Researcher: The starting design is a 79-residue minibinder: QEYDKELVLAILRYDIDQFSKQTGNPLAKEAAEEFAKGLKALKKAKTQKEIEEILDKGLRAYLKYLGFTEEEIDAYQAQ

Its target is a zinc finger Ogr/Delta-type domain-containing protein from Cyanophyceae, possibly one domain of it: MKPYWCPFCRSSVSLIDSAKVYGCHYGFIYLCDSYPNCDARVGYHPGSIKPLGTLADRELRRWRSLAHRKFDPLWQSGVFSSRQAAYKWLSKAMKLPLSRTHVAMFDIRQCQRACSVIESFTKGRQRVKTKSTTHCQGELSCSTNQLP

Structure prediction before any mutation:
């Protein structure tokens, strides 16, 4: 699915060489046609050119970066067995359909909520992990999951 | 949707290069190989439907690179 309309200014959107924004060719980006007056942009899926999600202005890009910094360790460190398992958990924690539970699809409120639920989850694991050599009910660490 | 074939060619060349540079990552190597098959097919493609089919295979290859199973990919692409 590709974004044809900028959600911030309603201009059209084009897939273009990133040199227009960064001065060097780092690949391609979906960019609002009102650039530089509107700097909303989003990446694309390698191999398919489909957009990763919705265009993001500077503020939304900052929030998406923060959400990634909190989320990505959950599957990179093995808390969840895979990226999909981590997204399945996040979908349930945020009460969002799995098909809409991807950081590149999040608005600012969803990024903030994702950060909040991840922080609560991480803090809960820290309490269970610490001096619980005695009897462990919180488990076990389990990432149990299978992904659809 | 109308695809600009020359733009798609340029993007696939870039993607192949980026994934090929991930030395020591077998999933990236597999993705680069599938993208290269797509590039070869794209050079011969005559219709928008052919281009779309090539890009659908590219999406599958990328999702495999990210760790999705075939069943998960089928569900994703059915949306």
């Amino acid at each position: 699915m590709k974004p044809y309309w900028c959600p911030f200014c309603r201009s059209s959107v084009s897939l273009i060489d990133s040199a227009k924004v960064y001065g060097c060719h780092y690949g391609f980006i979906y960019l609002c046609d009102s650039y530089p007056n509107c700097d909303a942009r989003v990446g694309y899926h390698p191999g398919s050119i489909k957009p990763l999600g919705t265009l993001a202005d500077r503020e939304l890009r900052r929030w998406r970066s923060l959400a990634h910094r909190k989320f990505d360790p959950l599957w990179q460190s093995g808390v969840f067995s895979s990226r999909q398992a981590a997204y399945k958990w996040l979908s349930k924690a945020m009460k969002l359909p799995l098909s809409r539970t991807h950081v590149a699809m999040f608005d600012i409120r969803q990024c903030q909520r994702a950060c909040s639920v991840i922080e609560s989850f991480t803090k809960g694991r820290q309490r269970v992990k610490t001096k619980s050599t005695t009897h462990c009910q919180g488990e076990l660490s389990c990432s149990t999951n299978q992904l659809p | 949707q109308e695809y600009d074939k020359e733009l798609v060619l340029a993007i696939l060349r870039y993607d192949i290069d980026q994934f090929s540079k991930q030395t020591g990552n077998p999933l990236a190597k597999e993705a680069a190989e599938e993208f290269a098959k797509g590039l070869k097919a794209l050079k011969k493609a005559k219709t928008q439907k052919e281009i779309e089919e090539i890009l659908d295979k590219g999406l599958r290859a990328y999702l495999k690179y990210l760790g999705f199973t075939e069943e998960e990919i089928d569900a994703y692409q059915a949306q």

How does the binder sit?

Modeller: All structures and binding outcomes here are computed predictions, not experimental measurements. The binder gathers around a target loop running from Tyr44 to Lys50. From binder helix 1, Asp15 hydrogen-bonds to target Tyr44 and the backbone of target Gly47. Binder Leu12, Phe19, Phe35 and Tyr62, spread over three helices, surround the target's Pro46 and Gly47. Nearby, binder Leu7 and Ile11 cover target Leu15 and Phe28, while binder Tyr14 lies along target His25 to Phe28.

Each step is compared with the parent, meaning the best design so far.

Researcher: What does the substitution D56S do, in helix 3?

Modeller: It ranks worse, so the starting design remains the parent. Binder Asp56 forms a salt bridge with target Lys50, whereas the short, neutral serine makes no lasting contact. Elsewhere, binder Leu66 meets target Arg83 and binder Gln1 leaves target Lys2. The cost may come from losing negative charge near a lysine.

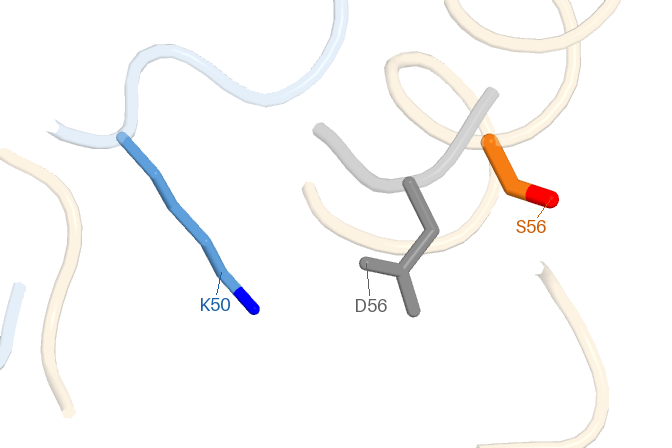
D56S beside target Lys50, with the old side chain gray, the new one orange and target residues blue. Each close-up shows one of several predicted models, with close polar atoms joined by dashes; a bond that most other predictions lack is treated as absent in the text.

Researcher: And D15A, in helix 1?

Modeller: Predicted binding is greatly reduced. Besides making its hydrogen bonds, binder Asp15 rests against target Tyr44 and Pro46. With alanine, the binder cannot be placed reliably. A methyl group accepts no hydrogen bonds, which suggests that those polar links help locate the binder on the loop.

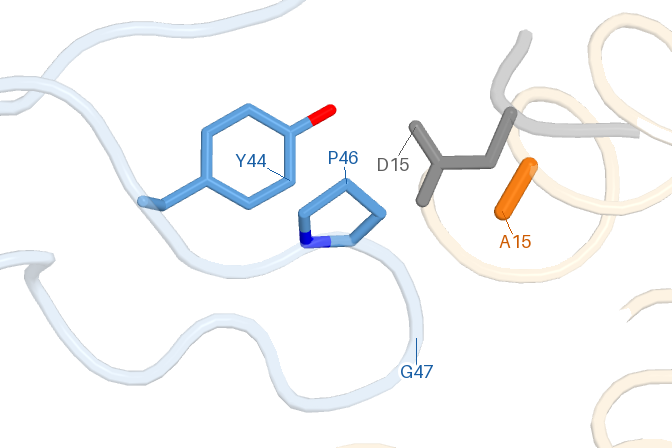
D15A with target Tyr44, Pro46 and Gly47.

Researcher: What about L12T+F19V, in the same helix?

Modeller: The pair ranks far worse. In the parent, binder Leu12 touches target Gly47 and binder Phe19 touches target Pro46; the variant has no dependable binding position. Both new side chains are smaller and branch near the backbone, which could uncover the loop and weaken the helix. Their effects cannot be separated.

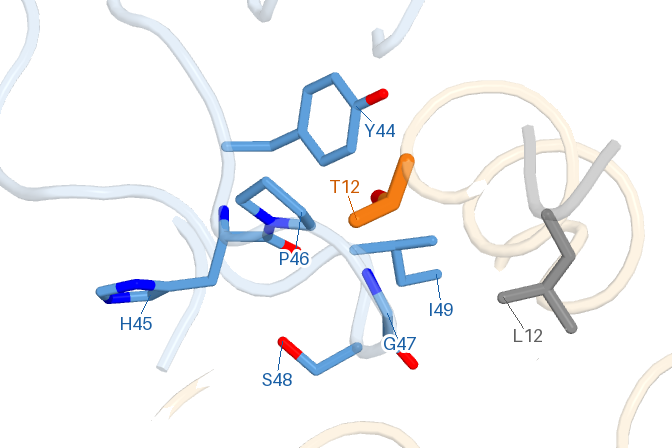
L12T laid onto the parent's pose, beside target Tyr44 to Ile49.

Researcher: How does F35I fare, in helix 2?

Modeller: The modelled interface deteriorates sharply. Binder Phe35 lies over target Pro46 and Gly47, and with isoleucine the docking becomes uncertain. Aromatic faces fit well against proline rings and exposed glycine backbone, so shape probably matters here as well as hydrophobicity.

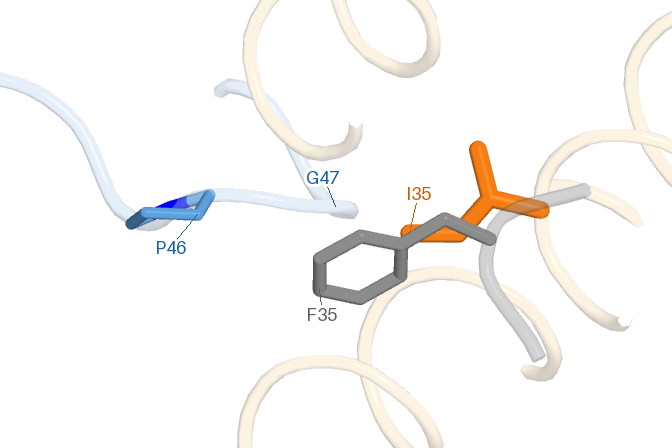
F35I overlaid on the parent's pose, with target Pro46 and Gly47.

Researcher: What happens with D15F?

Modeller: It is expected to reduce affinity greatly. Phenylalanine cannot reproduce the aspartate's hydrogen bonds to target Tyr44 and Gly47, and no convincing complex emerges. Extra hydrophobic surface apparently does not compensate, even beside a tyrosine and a proline.

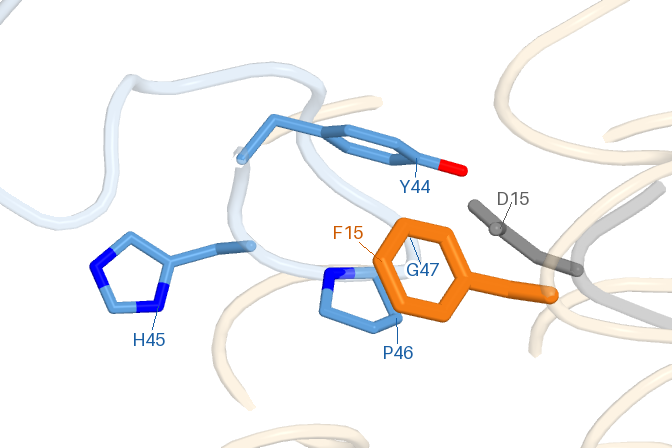
D15F placed on the parent's pose, with target Tyr44, His45, Pro46 and Gly47.

Researcher: And L55V+G58L, both in helix 3?

Modeller: That step ranks far worse. Binder Leu55 normally sits against target Ser48 and Ile49, while binder Gly58 just grazes target Pro46 to Ser48. The variant's placement is unresolved. Valine may fall short of the loop, or leucine may crowd the space that glycine leaves for it, but neither substitution is tested alone.

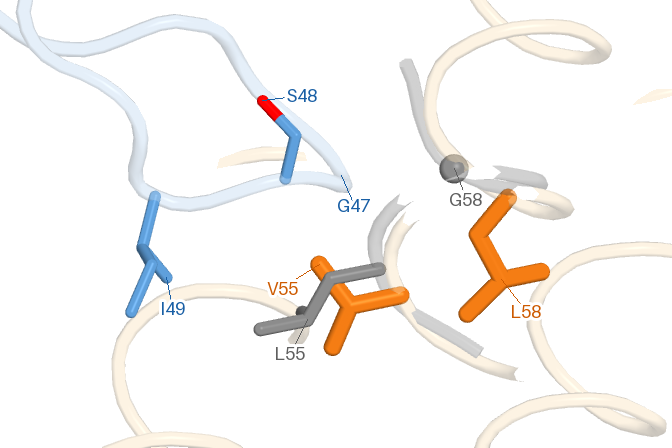
L55V+G58L laid onto the parent's pose, with target Gly47, Ser48 and Ile49.

Researcher: What does D15R give?

Modeller: A large reduction in predicted binding. The aspartate's links to target Tyr44 and Gly47 give way to an uncertain arrangement. Arginine is long, positive and a hydrogen-bond donor, plausibly a poor match for a site that accommodates a compact acceptor.

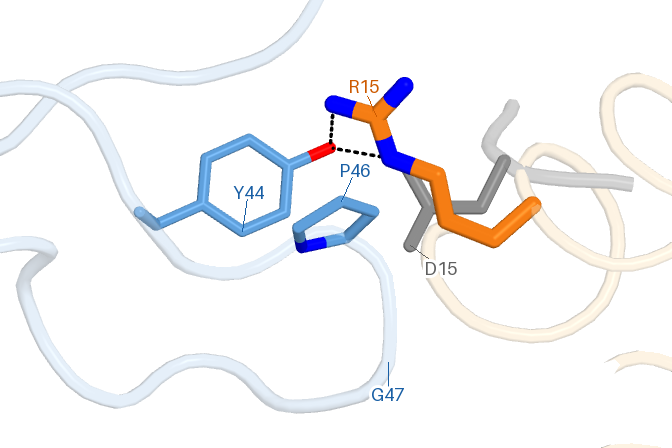
D15R near target Tyr44, Pro46 and Gly47.

Researcher: How about D15M+L55V?

Modeller: Together they rank far worse, with no trustworthy fit to the target. Methionine removes the carboxylate that engages target Tyr44 and Gly47, and valine shortens the side chain facing target Ser48 and Ile49. Given the single substitutions at binder position 15, losing aspartate could be enough, so the valine's share is unknown.

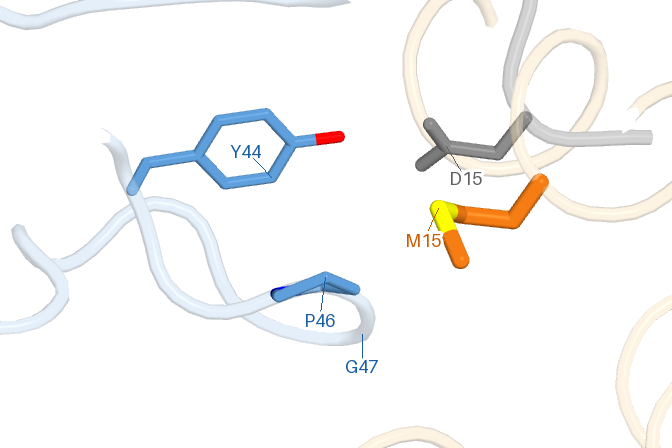
D15M with target Tyr44, Pro46 and Gly47.

Researcher: What is the result of Y62V, in helix 3?

Modeller: The modelled interface deteriorates severely. Binder Tyr62 leans on target Pro46, and the valine variant has no well-defined position. Valine probably lacks the reach and flat surface to take the ring's place around that proline.

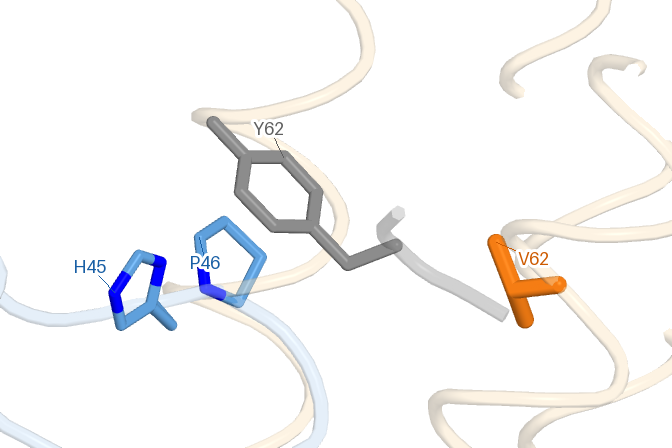
Y62V overlaid on the parent's pose, beside target His45 and Pro46.

Researcher: And D15Y?

Modeller: It ranks far worse, and the parent is still the starting design. No reliable arrangement replaces the aspartate's contacts with target Tyr44, Pro46 and Gly47. Tyrosine can hydrogen-bond, but its hydroxyl sits beyond a bulky ring, presumably too far out to serve the same partners.

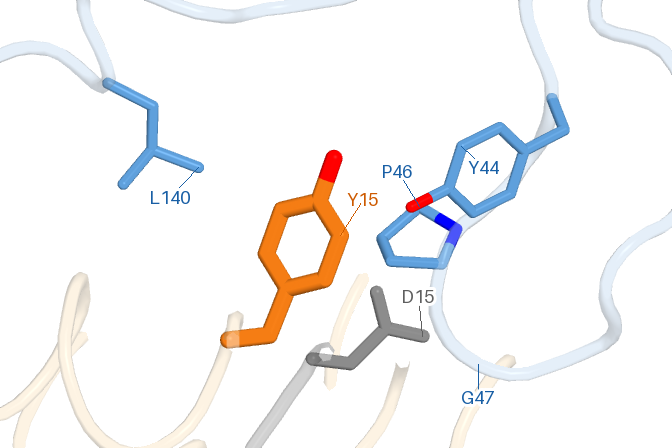
D15Y with target Tyr44, Pro46, Gly47 and Leu140.

Researcher: What does D56E do?

Modeller: Predicted binding is improved, and this becomes the parent. Yet binder Glu56 has no persistent target contact: the salt bridge to target Lys50 goes, as does the contact between binder Gln1 and target Lys2. The contacts do not explain the gain. Unlike serine, glutamate keeps the negative charge, and it favors helices more than aspartate does, so either property might contribute.

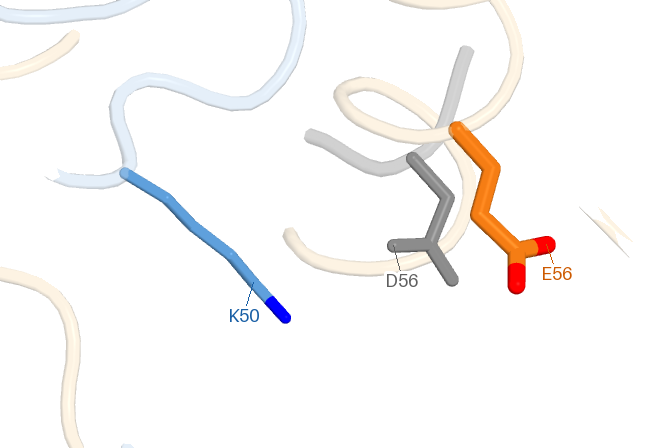
D56E beside target Lys50.

Researcher: On that parent, how does D15W+Q22N fare?

Modeller: It is expected to reduce affinity substantially. Binder Asp15 still hydrogen-bonds to target Tyr44 in the parent, while binder Gln22, in a loop, only brushes target Glu139. The variant cannot be docked with confidence. Bulky tryptophan is the likelier cause, judging from earlier steps, although this pair does not isolate it.

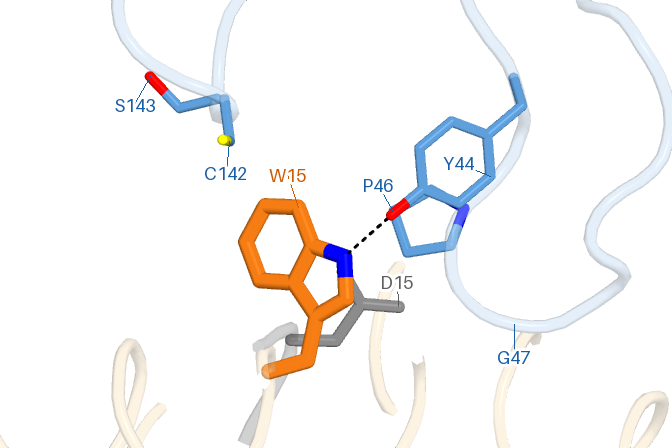
D15W with target Tyr44, Pro46, Gly47, Cys142 and Ser143.

Researcher: What about L9I, in helix 1?

Modeller: It ranks better and is carried forward with D56E. Neither leucine nor isoleucine holds a target contact here, but binder Tyr76 gains a hydrogen bond to target His45. The altered branching might adjust the binder's own packing, so any effect on the interface is probably indirect.

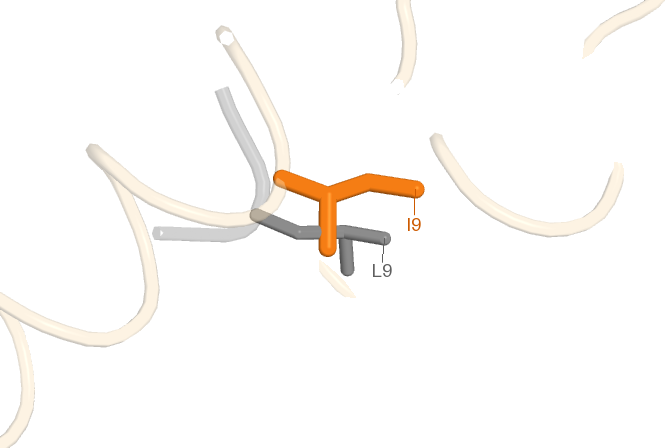
L9I, with no target residue close enough to be drawn.

Researcher: And D15Q?

Modeller: Predicted binding falls steeply. Binder Gln15 still touches target Pro46, but lacks the hydrogen bonds to target Tyr44 and Gly47. The binder shifts, its Leu12 leaving target Gly47 and its Phe19 leaving target Pro46. Polarity alone seems insufficient: the site appears to depend on aspartate's short reach, its charge, or both.

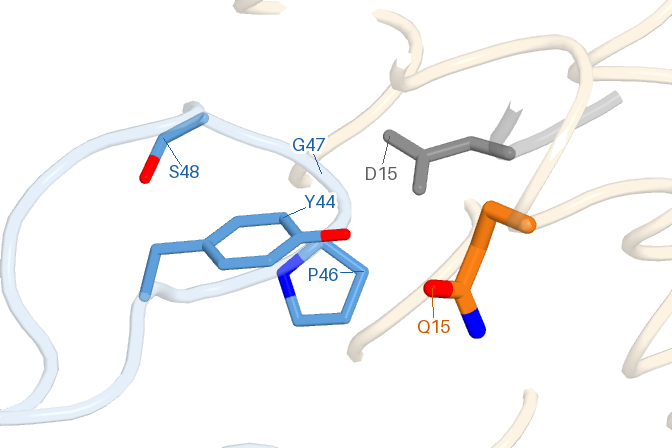
D15Q with target Tyr44, Pro46, Gly47 and Ser48.

Researcher: How does L59F do, in helix 3?

Modeller: This one ranks worse, so leucine stays. Binder Leu59 contacts target His45 and Lys50; phenylalanine keeps those and adds target Ser48. Binder Glu56 also gains a salt bridge to target Lys50, but binder Tyr76 loses its hydrogen bond to target His45. The larger ring may disturb the fit around that histidine, at a cost the new contacts do not repay.

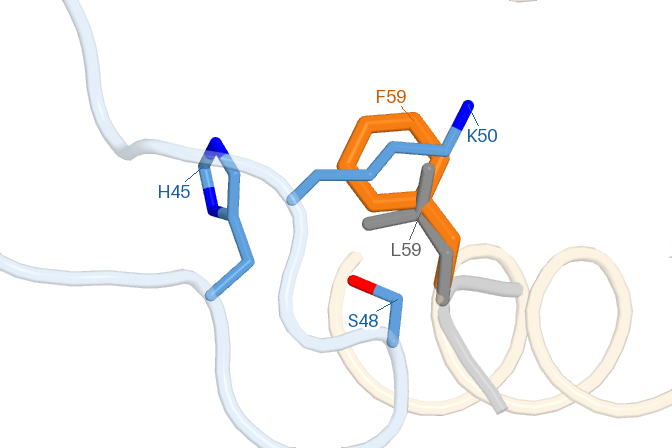
L59F among target His45, Ser48 and Lys50.

Researcher: What comes of A41H, in helix 2?

Modeller: Predicted binding is essentially unchanged, and the parent is kept. Neither alanine nor histidine engages the target consistently, which may be why a larger, more polar side chain is tolerated without benefit.

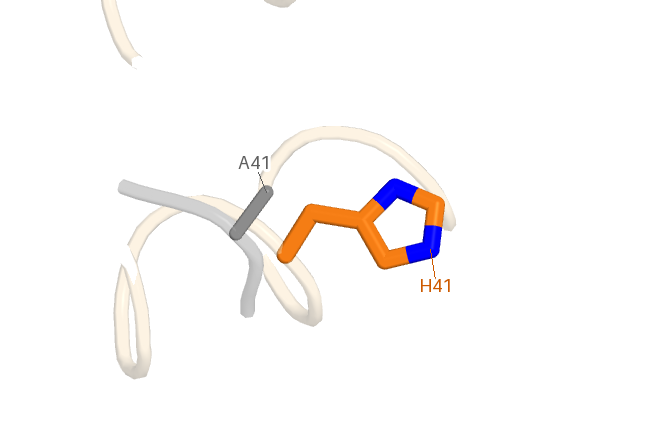
A41H, with no target residue near enough to show.

Researcher: And Y14L+F35Q?

Modeller: The modelled interface deteriorates greatly, leaving the binder's position in doubt. In the parent, binder Tyr14 spans target His25 to Phe28 and hydrogen-bonds to the backbone of target Tyr26, while binder Phe35 covers target Pro46 and Gly47. Leucine has neither ring nor hydroxyl, and glutamine swaps an aromatic face for a polar amide. Either loss could matter.

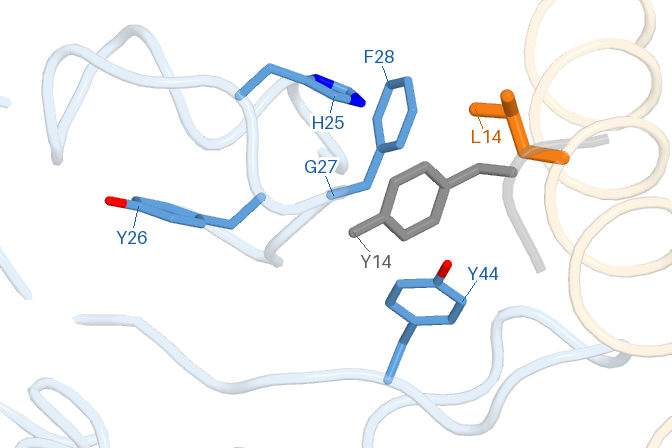
Y14L with target His25, Tyr26, Gly27, Phe28 and Tyr44.

Researcher: What does L55M change?

Modeller: It ranks about level with the parent and is not adopted. Methionine keeps the leucine's contact with target Ser48 but loses target Ile49. Meanwhile, binder Ala10 reaches target Phe28 and binder Gln1 leaves target Met1. A flexible hydrophobic side chain of similar size seems an adequate replacement.

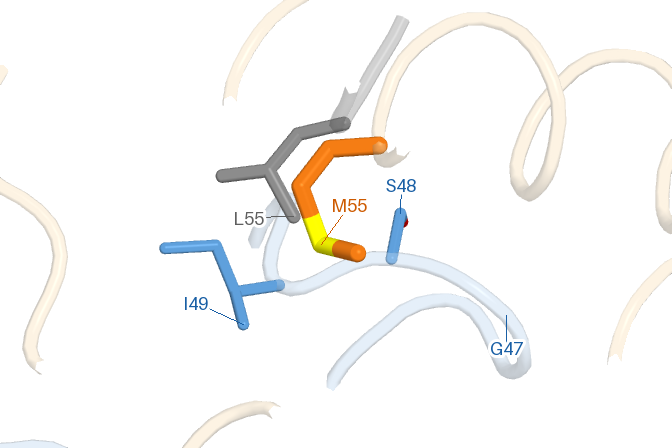
L55M beside target Gly47, Ser48 and Ile49.

Researcher: What about T23P+F68M, both in binder loops?

Modeller: The pair is expected to enhance affinity, and both are kept. Binder position 23 has no sustained target contact as threonine or proline. Binder Phe68 rests against target Gln84, which methionine only skims. Elsewhere, binder Gln79 gains contact with target Ser99, and binder Gln1 loses target Met1. Proline may stiffen its loop, or methionine may let the binder's C-terminal region settle differently, but the contacts give no clear explanation and neither substitution can take the credit alone.

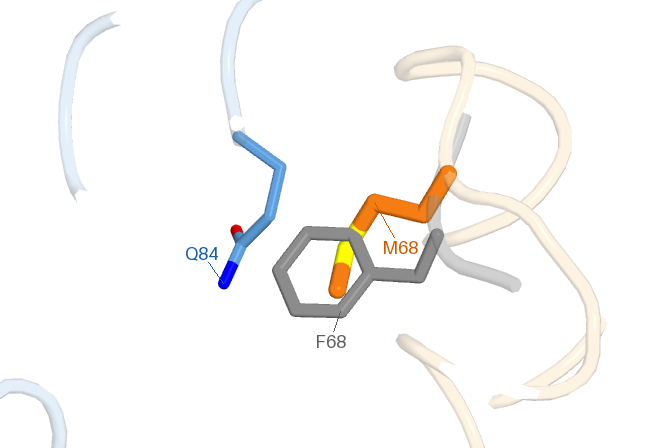
F68M beside target Gln84.

Researcher: Which design is best overall?

Modeller: The one carrying L9I+T23P+D56E+F68M: QEYDKELVIAILRYDIDQFSKQPGNPLAKEAAEEFAKGLKALKKAKTQKEIEEILEKGLRAYLKYLGMTEEEIDAYQAQ

It ranks far better than the start, and its interface is predicted with confidence. The central contacts remain, with additions around them. In binder helix 4, Glu72 touches target Gln84 and forms a salt bridge with target Lys88, while Tyr76 hydrogen-bonds to target His45 and lies against target His102. Binder Tyr62 hydrogen-bonds to the backbone of target Gln146, and binder Leu66 meets target Pro148.

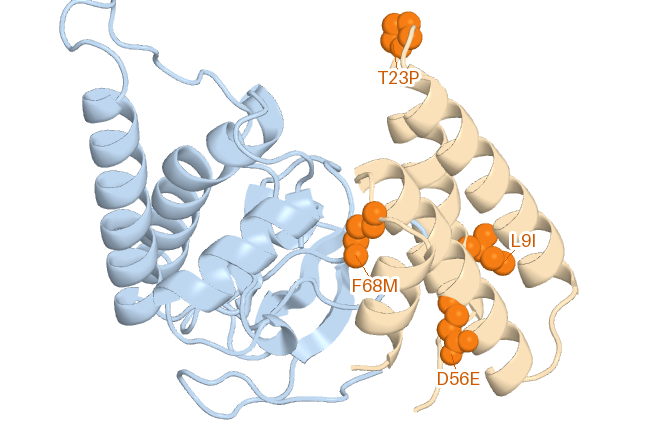
The whole final complex, with the target pale blue, the binder pale orange and side chains that differ from the start as orange spheres.

Researcher: So what does this target want from a binder?

Modeller: The predictions favor a close fit around the target's Tyr44 to Lys50 loop, anchored by aspartate at binder position 15. Every replacement tried there, alone or paired, ranks far worse, although glutamate and asparagine are untested. They also favor aromatic rings at binder positions 35 and 62, against target Pro46, so smaller branched side chains are best avoided there.

Binder Leu12, Tyr14, Phe19 and the tiny Gly58 look worth preserving, though that evidence comes from paired substitutions. Binder Leu7 and Ile11 supply hydrophobic cover for target Leu15 and Phe28, but are never varied. In the binder's helix 3, position 55 accepts leucine or methionine, position 56 does best with glutamate among the residues tried, and position 59 prefers leucine to phenylalanine.

The predicted gains come from substitutions at the edge of the interface or away from it, with the central side chains left intact. An added contact or salt bridge is not in itself a reason to expect tighter binding.